# Substitutions in a nanobody against a Fusarium oxidoreductase

Target, a Fusarium oxidoreductase (possibly a single domain): MSIFNGVALITGAASGIGRETAISFAREGCLRLILVDRDADKLKDTEKTINEMSKNREIQVIAIPTDISKEKDIENLYSTAVEKFGRIDYVVNGAG

Starting binder, a nanobody (VHH): QVKLEESGGGLVQAGRSLRLSCAASEHLSNFLSMGWFRQAPGKERESVAVIEVGNGRTSYADSVKGRFTISRDNAKKTLYLQMNSLKPEDTAVYYCAAAWLDGGPKVSWGQGTQVTVSS

Modelled complex:
Amino acid sequence: MSIFNGVALITGAASGIGRETAISFAREGCLRLILVDRDADKLKDTEKTINEMSKNREIQVIAIPTDISKEKDIENLYSTAVEKFGRIDYVVNGAG
Amino acid sequence: QVKLEESGGGLVQAGRSLRLSCAASEHLSNFLSMGWFRQAPGKERESVAVIEVGNGRTSYADSVKGRFTISRDNAKKTLYLQMNSLKPEDTAVYYCAAAWLDGGPKVSWGQGTQVTVSS
């Protein structure tokens, strides 16, 4: 059991501080991450990086392309998160 | 910087109780999670109990479930570990830890408090 025993949701996770935050959560032992950004391709790159750097095959990372200005995207984000993990514990805004 | 100070450790007979305290330099609401960890001689540090600050969810190591209770007092900026029915196997240095954000996730550790349980 890690001190990060919950589910982290990181916005802005495609690049910059958000991407580095997501990688840092994985490095610190958080096993369940939700990566959020508008840029689906860069978000997939972040997901791939975390999976490749992880020695723990039990890590679960999901990338959810989301435009936070659109209510439907926000609804899809939350429904997907609940379906996959059933909870969200750490919400980190990495978007500028 | 986040500072954590443990207290309440000592020598105690098996079957007895102790309460550990961890005083934080900041409001507990500033943390993502807090927890108690322990390290016995010759063993790796292990998690004992963790609390998620935002929702109050707690998790315990199997070896302590039903005997140990993690709790907090936000007004006193203090995390607690109530340890009941102590066993010699609980002998360890106990550490308080807090997780917080500064650009990314950070973990602060206290210096530890010794708990020794005699048979």

The site combines the target's N-terminal stretch, M1 to G6, with helix residues T21, S24, F25 and E28, loop residues R87 and D89, and strand residues Y90 and V92. The binder meets it through all three CDR loops and part of the framework. Numbering is sequential along each chain, without an antibody scheme.

All structures and binding effects here are computed, and none has been tested experimentally. Each variant is made from and compared with the baseline, the best design so far.

## E52→K + K106→L

Introduce E52→K + K106→L and predicted binding declines steeply. In the baseline, E52 in CDR2 packs against and hydrogen-bonds to target Y90, while K106 in CDR3 only grazes target F4. The variant has no reliable pose. Lysine at 52 cannot accept a hydrogen bond and brings positive charge near target R87, a plausible but unisolated cause.

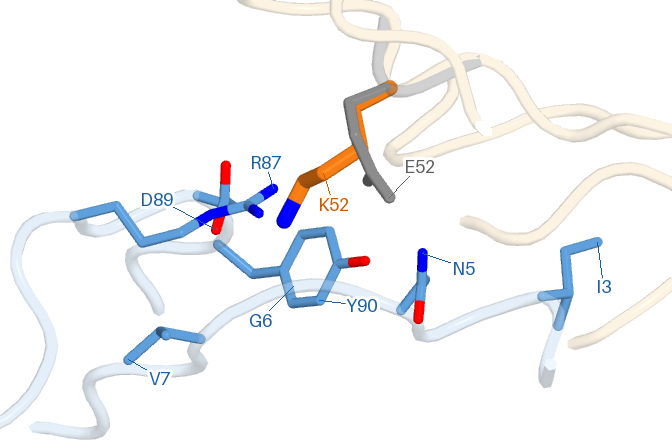
E52→K laid onto the baseline pose near target R87, D89 and Y90, with the old side chain gray, the new one orange and target residues blue. In every panel, a dashed line is a polar contact in that particular model; some don't hold up in repeat predictions, and the text doesn't count them.

## S33→Y + L101→E

Through S33→Y + L101→E, predicted affinity falls sharply. S33 in CDR1 normally hydrogen-bonds to the backbone of target I3, and L101 in CDR3 rests on target F25 and V92. No convincing complex forms. Tyrosine may crowd the backbone, and glutamate is poorly suited to a hydrophobic patch.

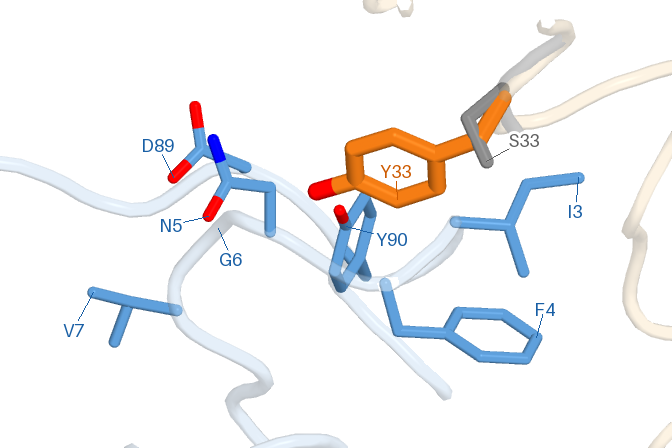
S33→Y laid onto the baseline pose near target I3, F4 and Y90.

## S33→T + M34→V

In this binder, S33→T + M34→V leaves predicted binding about the same. Threonine keeps a hydroxyl and the backbone bond to target I3, and adds packing there. Neighboring position 34 makes no steady contact either way. Binder E52 trades its bond to target Y90 for a salt bridge with target R87, so gains and losses may cancel. The baseline stays.

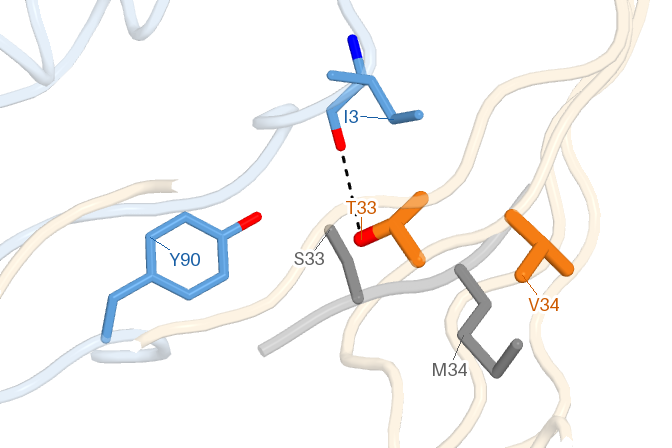
S33→T + M34→V with target I3 and Y90.

## E52→M + N55→Y

With E52→M + N55→Y installed, the binder is predicted to be far inferior. These CDR2 substitutions replace the residues that hydrogen-bond to target Y90 and D89, respectively. Larger, less polar side chains may suit this polar edge badly, but no dependable pose shows which is responsible.

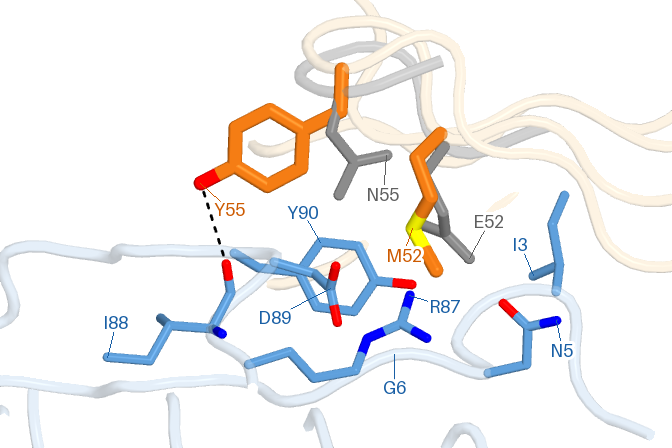
E52→M + N55→Y near target R87, D89 and Y90.

## V50→I + V107→Y

Introduce V50→I + V107→Y and the model gives a large decline in binding. V50 in CDR2 packs on target M1 and I3, and V107 in CDR3 on target I3 and F4. The variant fails to dock convincingly, perhaps because the space around the target's N-terminus cannot take the added bulk.

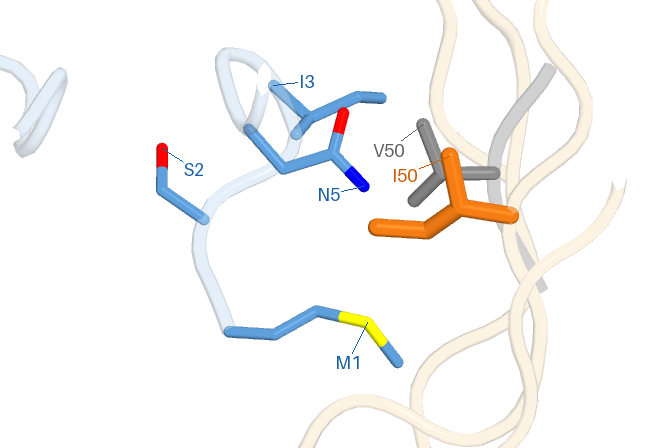
V50→I near target M1 and I3.

## P105→L

When P105→L modifies the binder, computed affinity drops heavily. This CDR3 proline sits against target F4, S24 and F25, and leucine yields no reliable pose. Both are nonpolar, so the likely loss is proline's compact shape or its restraint on the loop backbone.

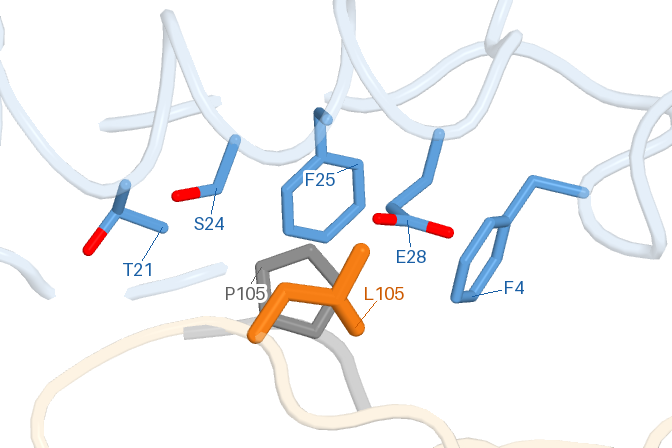
P105→L near target F4, S24 and F25.

## A99→M + G104→N

Here A99→M + G104→N greatly reduces predicted binding. Within CDR3, A99 packs on target I3 and F4, while G104 brushes target T21. The pose becomes uncertain. Methionine may overfill a tight space, or the loop may need glycine's flexibility at 104.

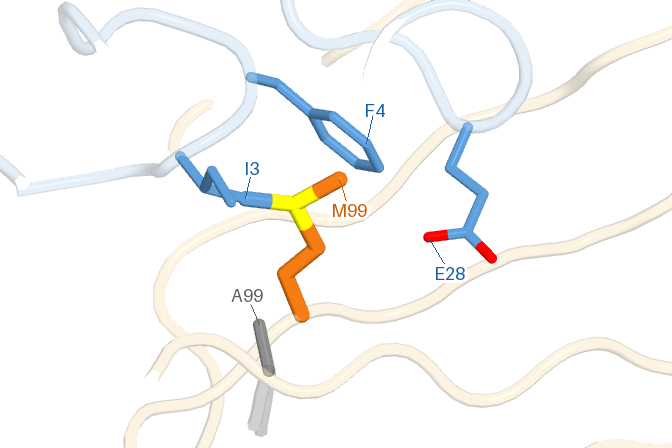
A99→M near target I3, F4 and E28.

## G35→N + L101→S

With G35→N + L101→S installed, the binder is expected to be much weaker. G35 in CDR1 lies just within reach of target I3, and binder L101 covers target F25 and V92. No credible complex emerges. Asparagine could crowd the first site, while small, polar serine could leave the second uncovered.

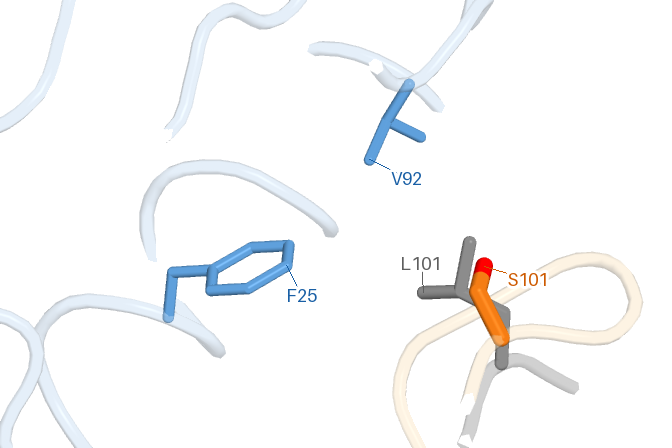
L101→S laid onto the baseline pose near target F25 and V92.

## S33→Y + E52→F

Introduce S33→Y + E52→F and predicted binding deteriorates severely. Aromatic rings replace the binder side chains that hydrogen-bond to the target's I3 backbone and Y90. The model finds no secure pose, suggesting that extra ring surface does not make up for these polar contacts.

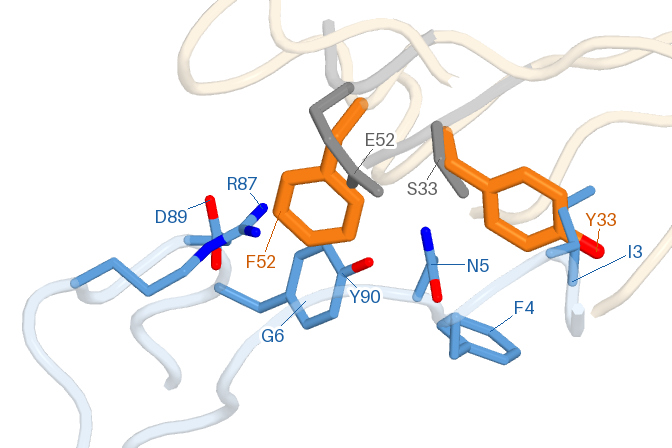
S33→Y + E52→F laid onto the baseline pose near target I3, D89 and Y90.

## S29→F + N55→S

Through S29→F + N55→S, predicted affinity rises. Position 29 in CDR1 has no steady target contact before or after. Serine at 55 gives up the hydrogen bond to target D89, and binder E52 now lies near that like charge. The contacts do not explain the gain. Both substitutions enter the baseline.

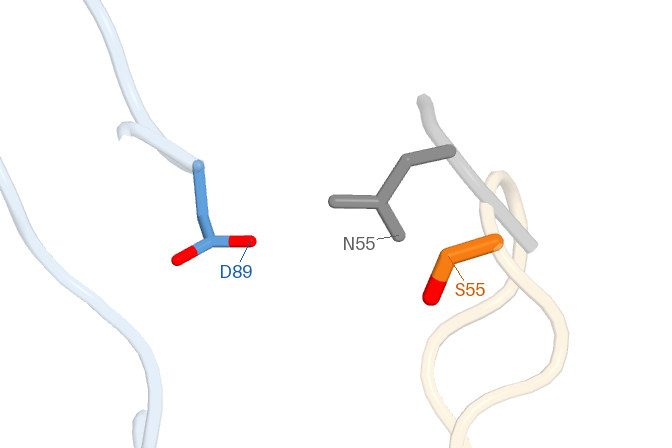
N55→S near target D89.

## S59→D + L101→F

In this binder, S59→D + L101→F boosts predicted binding. Aspartate in CDR2 preserves serine's packing on target M1 and hydrogen bond to target N5. Phenylalanine retains leucine's contacts with target F25 and V92 and reaches target T21 too, although binder V50 loses its packing on target I3. The broader ring plausibly covers the patch better, but its contribution is not isolated. Both substitutions are carried forward.

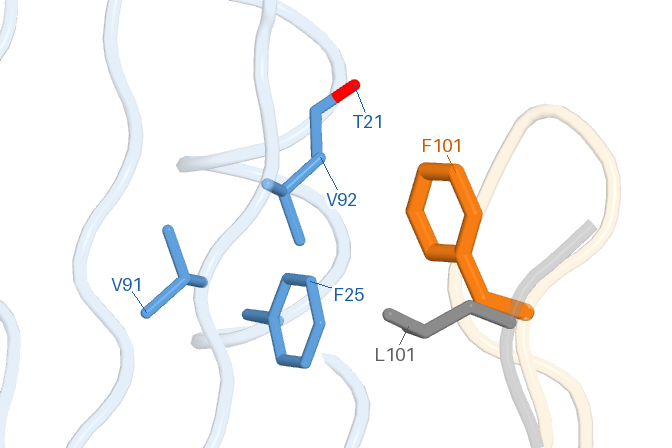
L101→F with target T21, F25 and V92.

## R57→Y

With R57→Y installed, the binder is predicted to be roughly equivalent. R57 in CDR2 forms a salt bridge with target D89 but also lies against the like-charged target R87. Tyrosine keeps the packing and removes both charge interactions. Binder S55 now bonds to target D89, and binder D59 pairs with target R87, apparently balancing the exchange. The baseline keeps arginine.

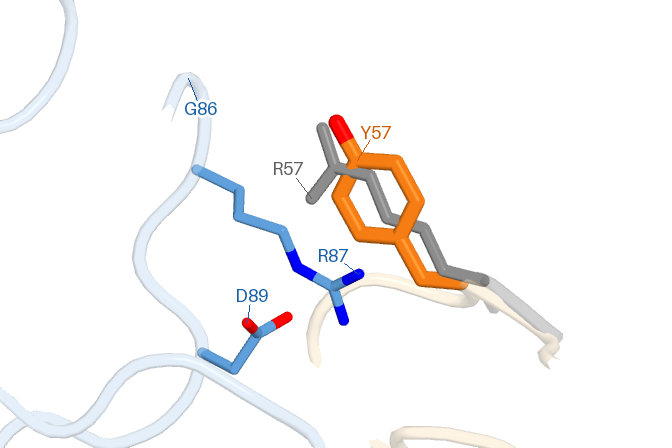
R57→Y with target R87 and D89.

## S55→I + D59→S

Introduce S55→I + D59→S and predicted binding declines greatly. Binder S55 only skims target D89, whereas binder D59 engages target M1 and N5. The variant has no trustworthy pose. Serine served at 59 in earlier baselines, which casts suspicion on hydrophobic isoleucine beside a carboxylate, though losing aspartate may also matter.

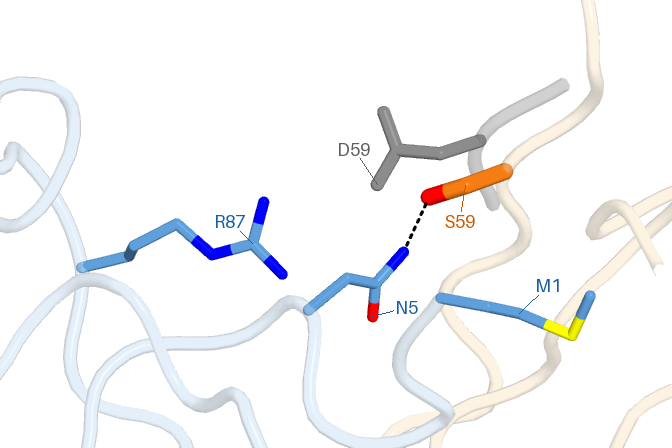
D59→S near target M1, N5 and R87.

## S33→A

When S33→A modifies the binder, modeled affinity falls steeply. Removing the hydroxyl eliminates the bond to the target's I3 backbone, leaving only glancing contact with target I3 and Y90. Binder V50 and D59 also lose their packing on target M1. The bond appears to help hold the whole N-terminal stretch in place.

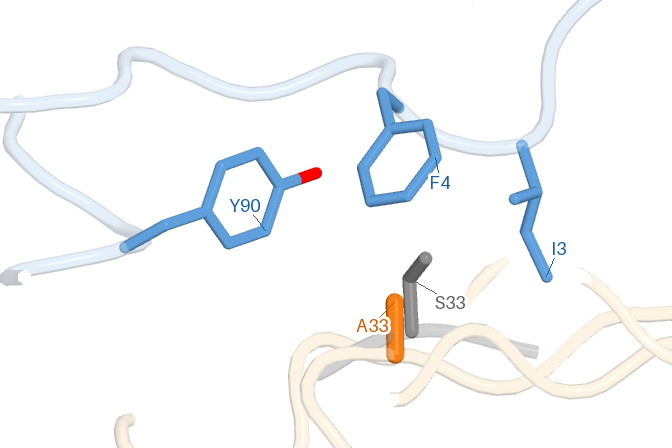
S33→A with target I3, F4 and Y90.

## A99→G

Here A99→G improves predicted binding. Glycine has little contact with target I3 and F4, where alanine packed, but binder L32 gains packing on target F4, and binder S33 and V50 on target I3. Removing the methyl group seems to let the target settle more snugly against these other residues. G99 joins the baseline.

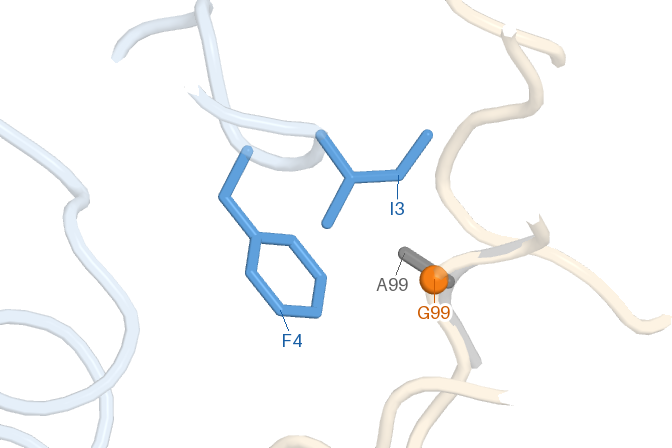
A99→G with target I3 and F4.

## S33→R

With S33→R installed, the binder is predicted to be far poorer. Serine now both packs on target I3 and bonds to its backbone, while arginine gives no dependable pose. It can donate hydrogen bonds but is probably too long for this close approach.

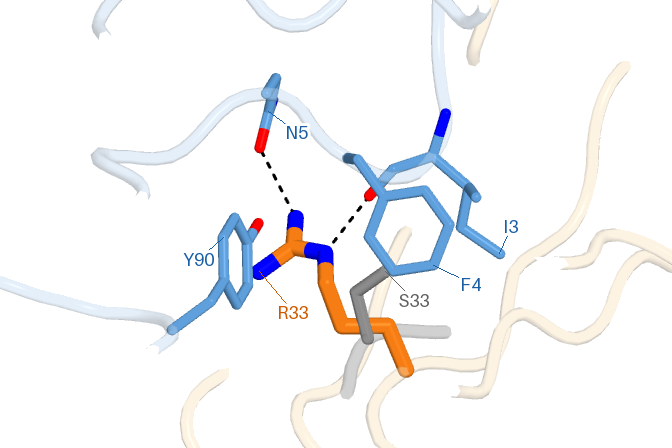
S33→R near target I3, F4 and N5.

## S33→T + R57→K

Introduce S33→T + R57→K and predicted binding declines. Threonine packs on target I3 and F4 but this time lacks the backbone bond, while lysine keeps arginine's packing on target R87. Binder E52 gains a salt bridge to that residue, yet binder S47 loses its bond to target M1 and binder V50 loses its packing. Threonine was tolerated earlier, so the loss may depend on lysine or the changed baseline.

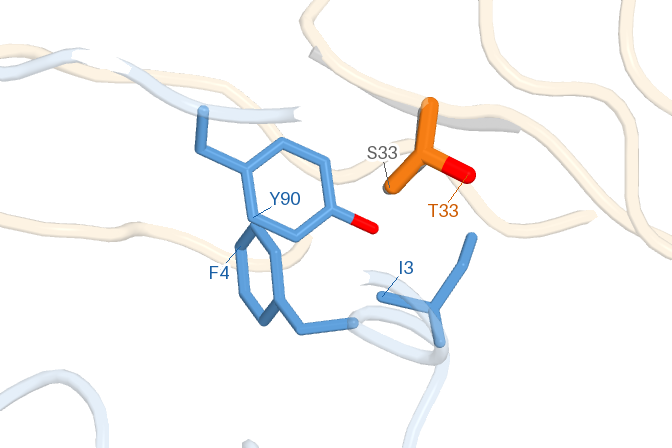
S33→T with target I3, F4 and Y90.

## G35→Q

Through G35→Q, computed affinity falls sharply. Where glycine hardly touches target I3, glutamine packs on it and bonds to its backbone. Other contacts appear too, including binder F37 with target M1. However, binder S33 loses its packing on target I3, and framework S47 loses both its bond and its packing with target M1. The new side chain probably displaces the N-terminus from a better position.

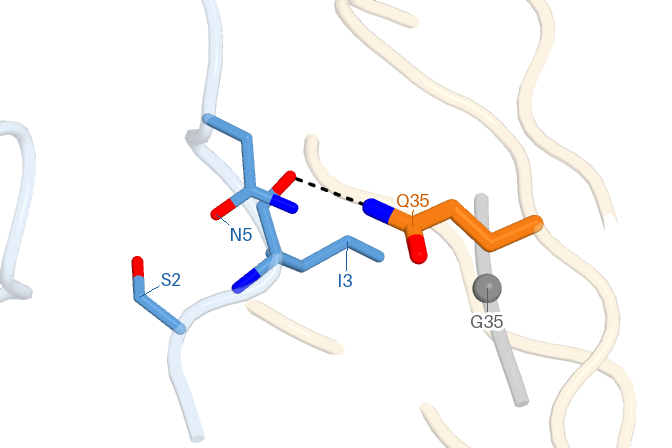
G35→Q with target S2, I3 and N5.

## What this target wants from a binder

The best design carries S29→F + N55→S + S59→D + L101→F + A99→G. It has a confidently modeled interface and is predicted to bind far better than the starting nanobody.

Final sequence: QVKLEESGGGLVQAGRSLRLSCAASEHLFNFLSMGWFRQAPGKERESVAVIEVGSGRTDYADSVKGRFTISRDNAKKTLYLQMNSLKPEDTAVYYCAAGWFDGGPKVSWGQGTQVTVSS

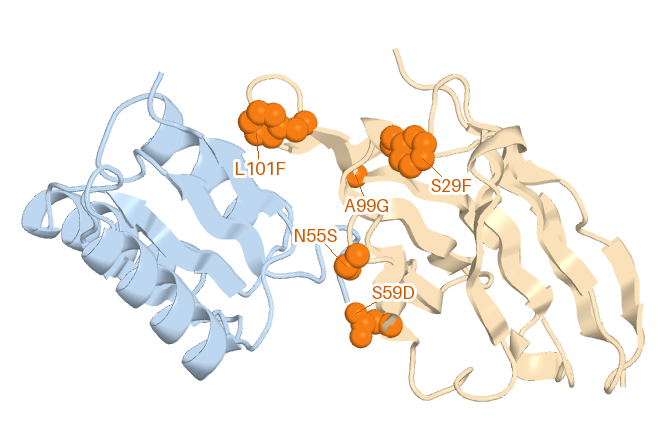
The final complex, with the target pale blue, the binder pale orange and side chains that differ from the start as orange spheres.

The predictions favor a close-fitting cradle for target M1, I3 and F4. Binder S33 and S47 supply small hydroxyl side chains that bond to the target backbone, while L32, F37, V50, A97 and V107 supply nonpolar packing. Glycines at binder positions 35 and 99 appear to leave necessary room.

Over target T21, F25 and V92, they favor a broad hydrophobic residue such as binder F101, with P105 retained against the helix. At the polar edge, binder E52 bonds to target Y90 and the G6 backbone, and binder D59 engages target N5 and R87. Binder position 57 accepts arginine or tyrosine, and the favored pair F29 and S55 makes little direct contact.

The modeled results argue against bulk at binder positions 33, 35 and 99, removing the hydroxyl at 33, and replacing P105. Polar residues at 101 and replacements of E52 also fare badly, though only tested in pairs. An added contact is a poor bargain when it unseats the target's N-terminus.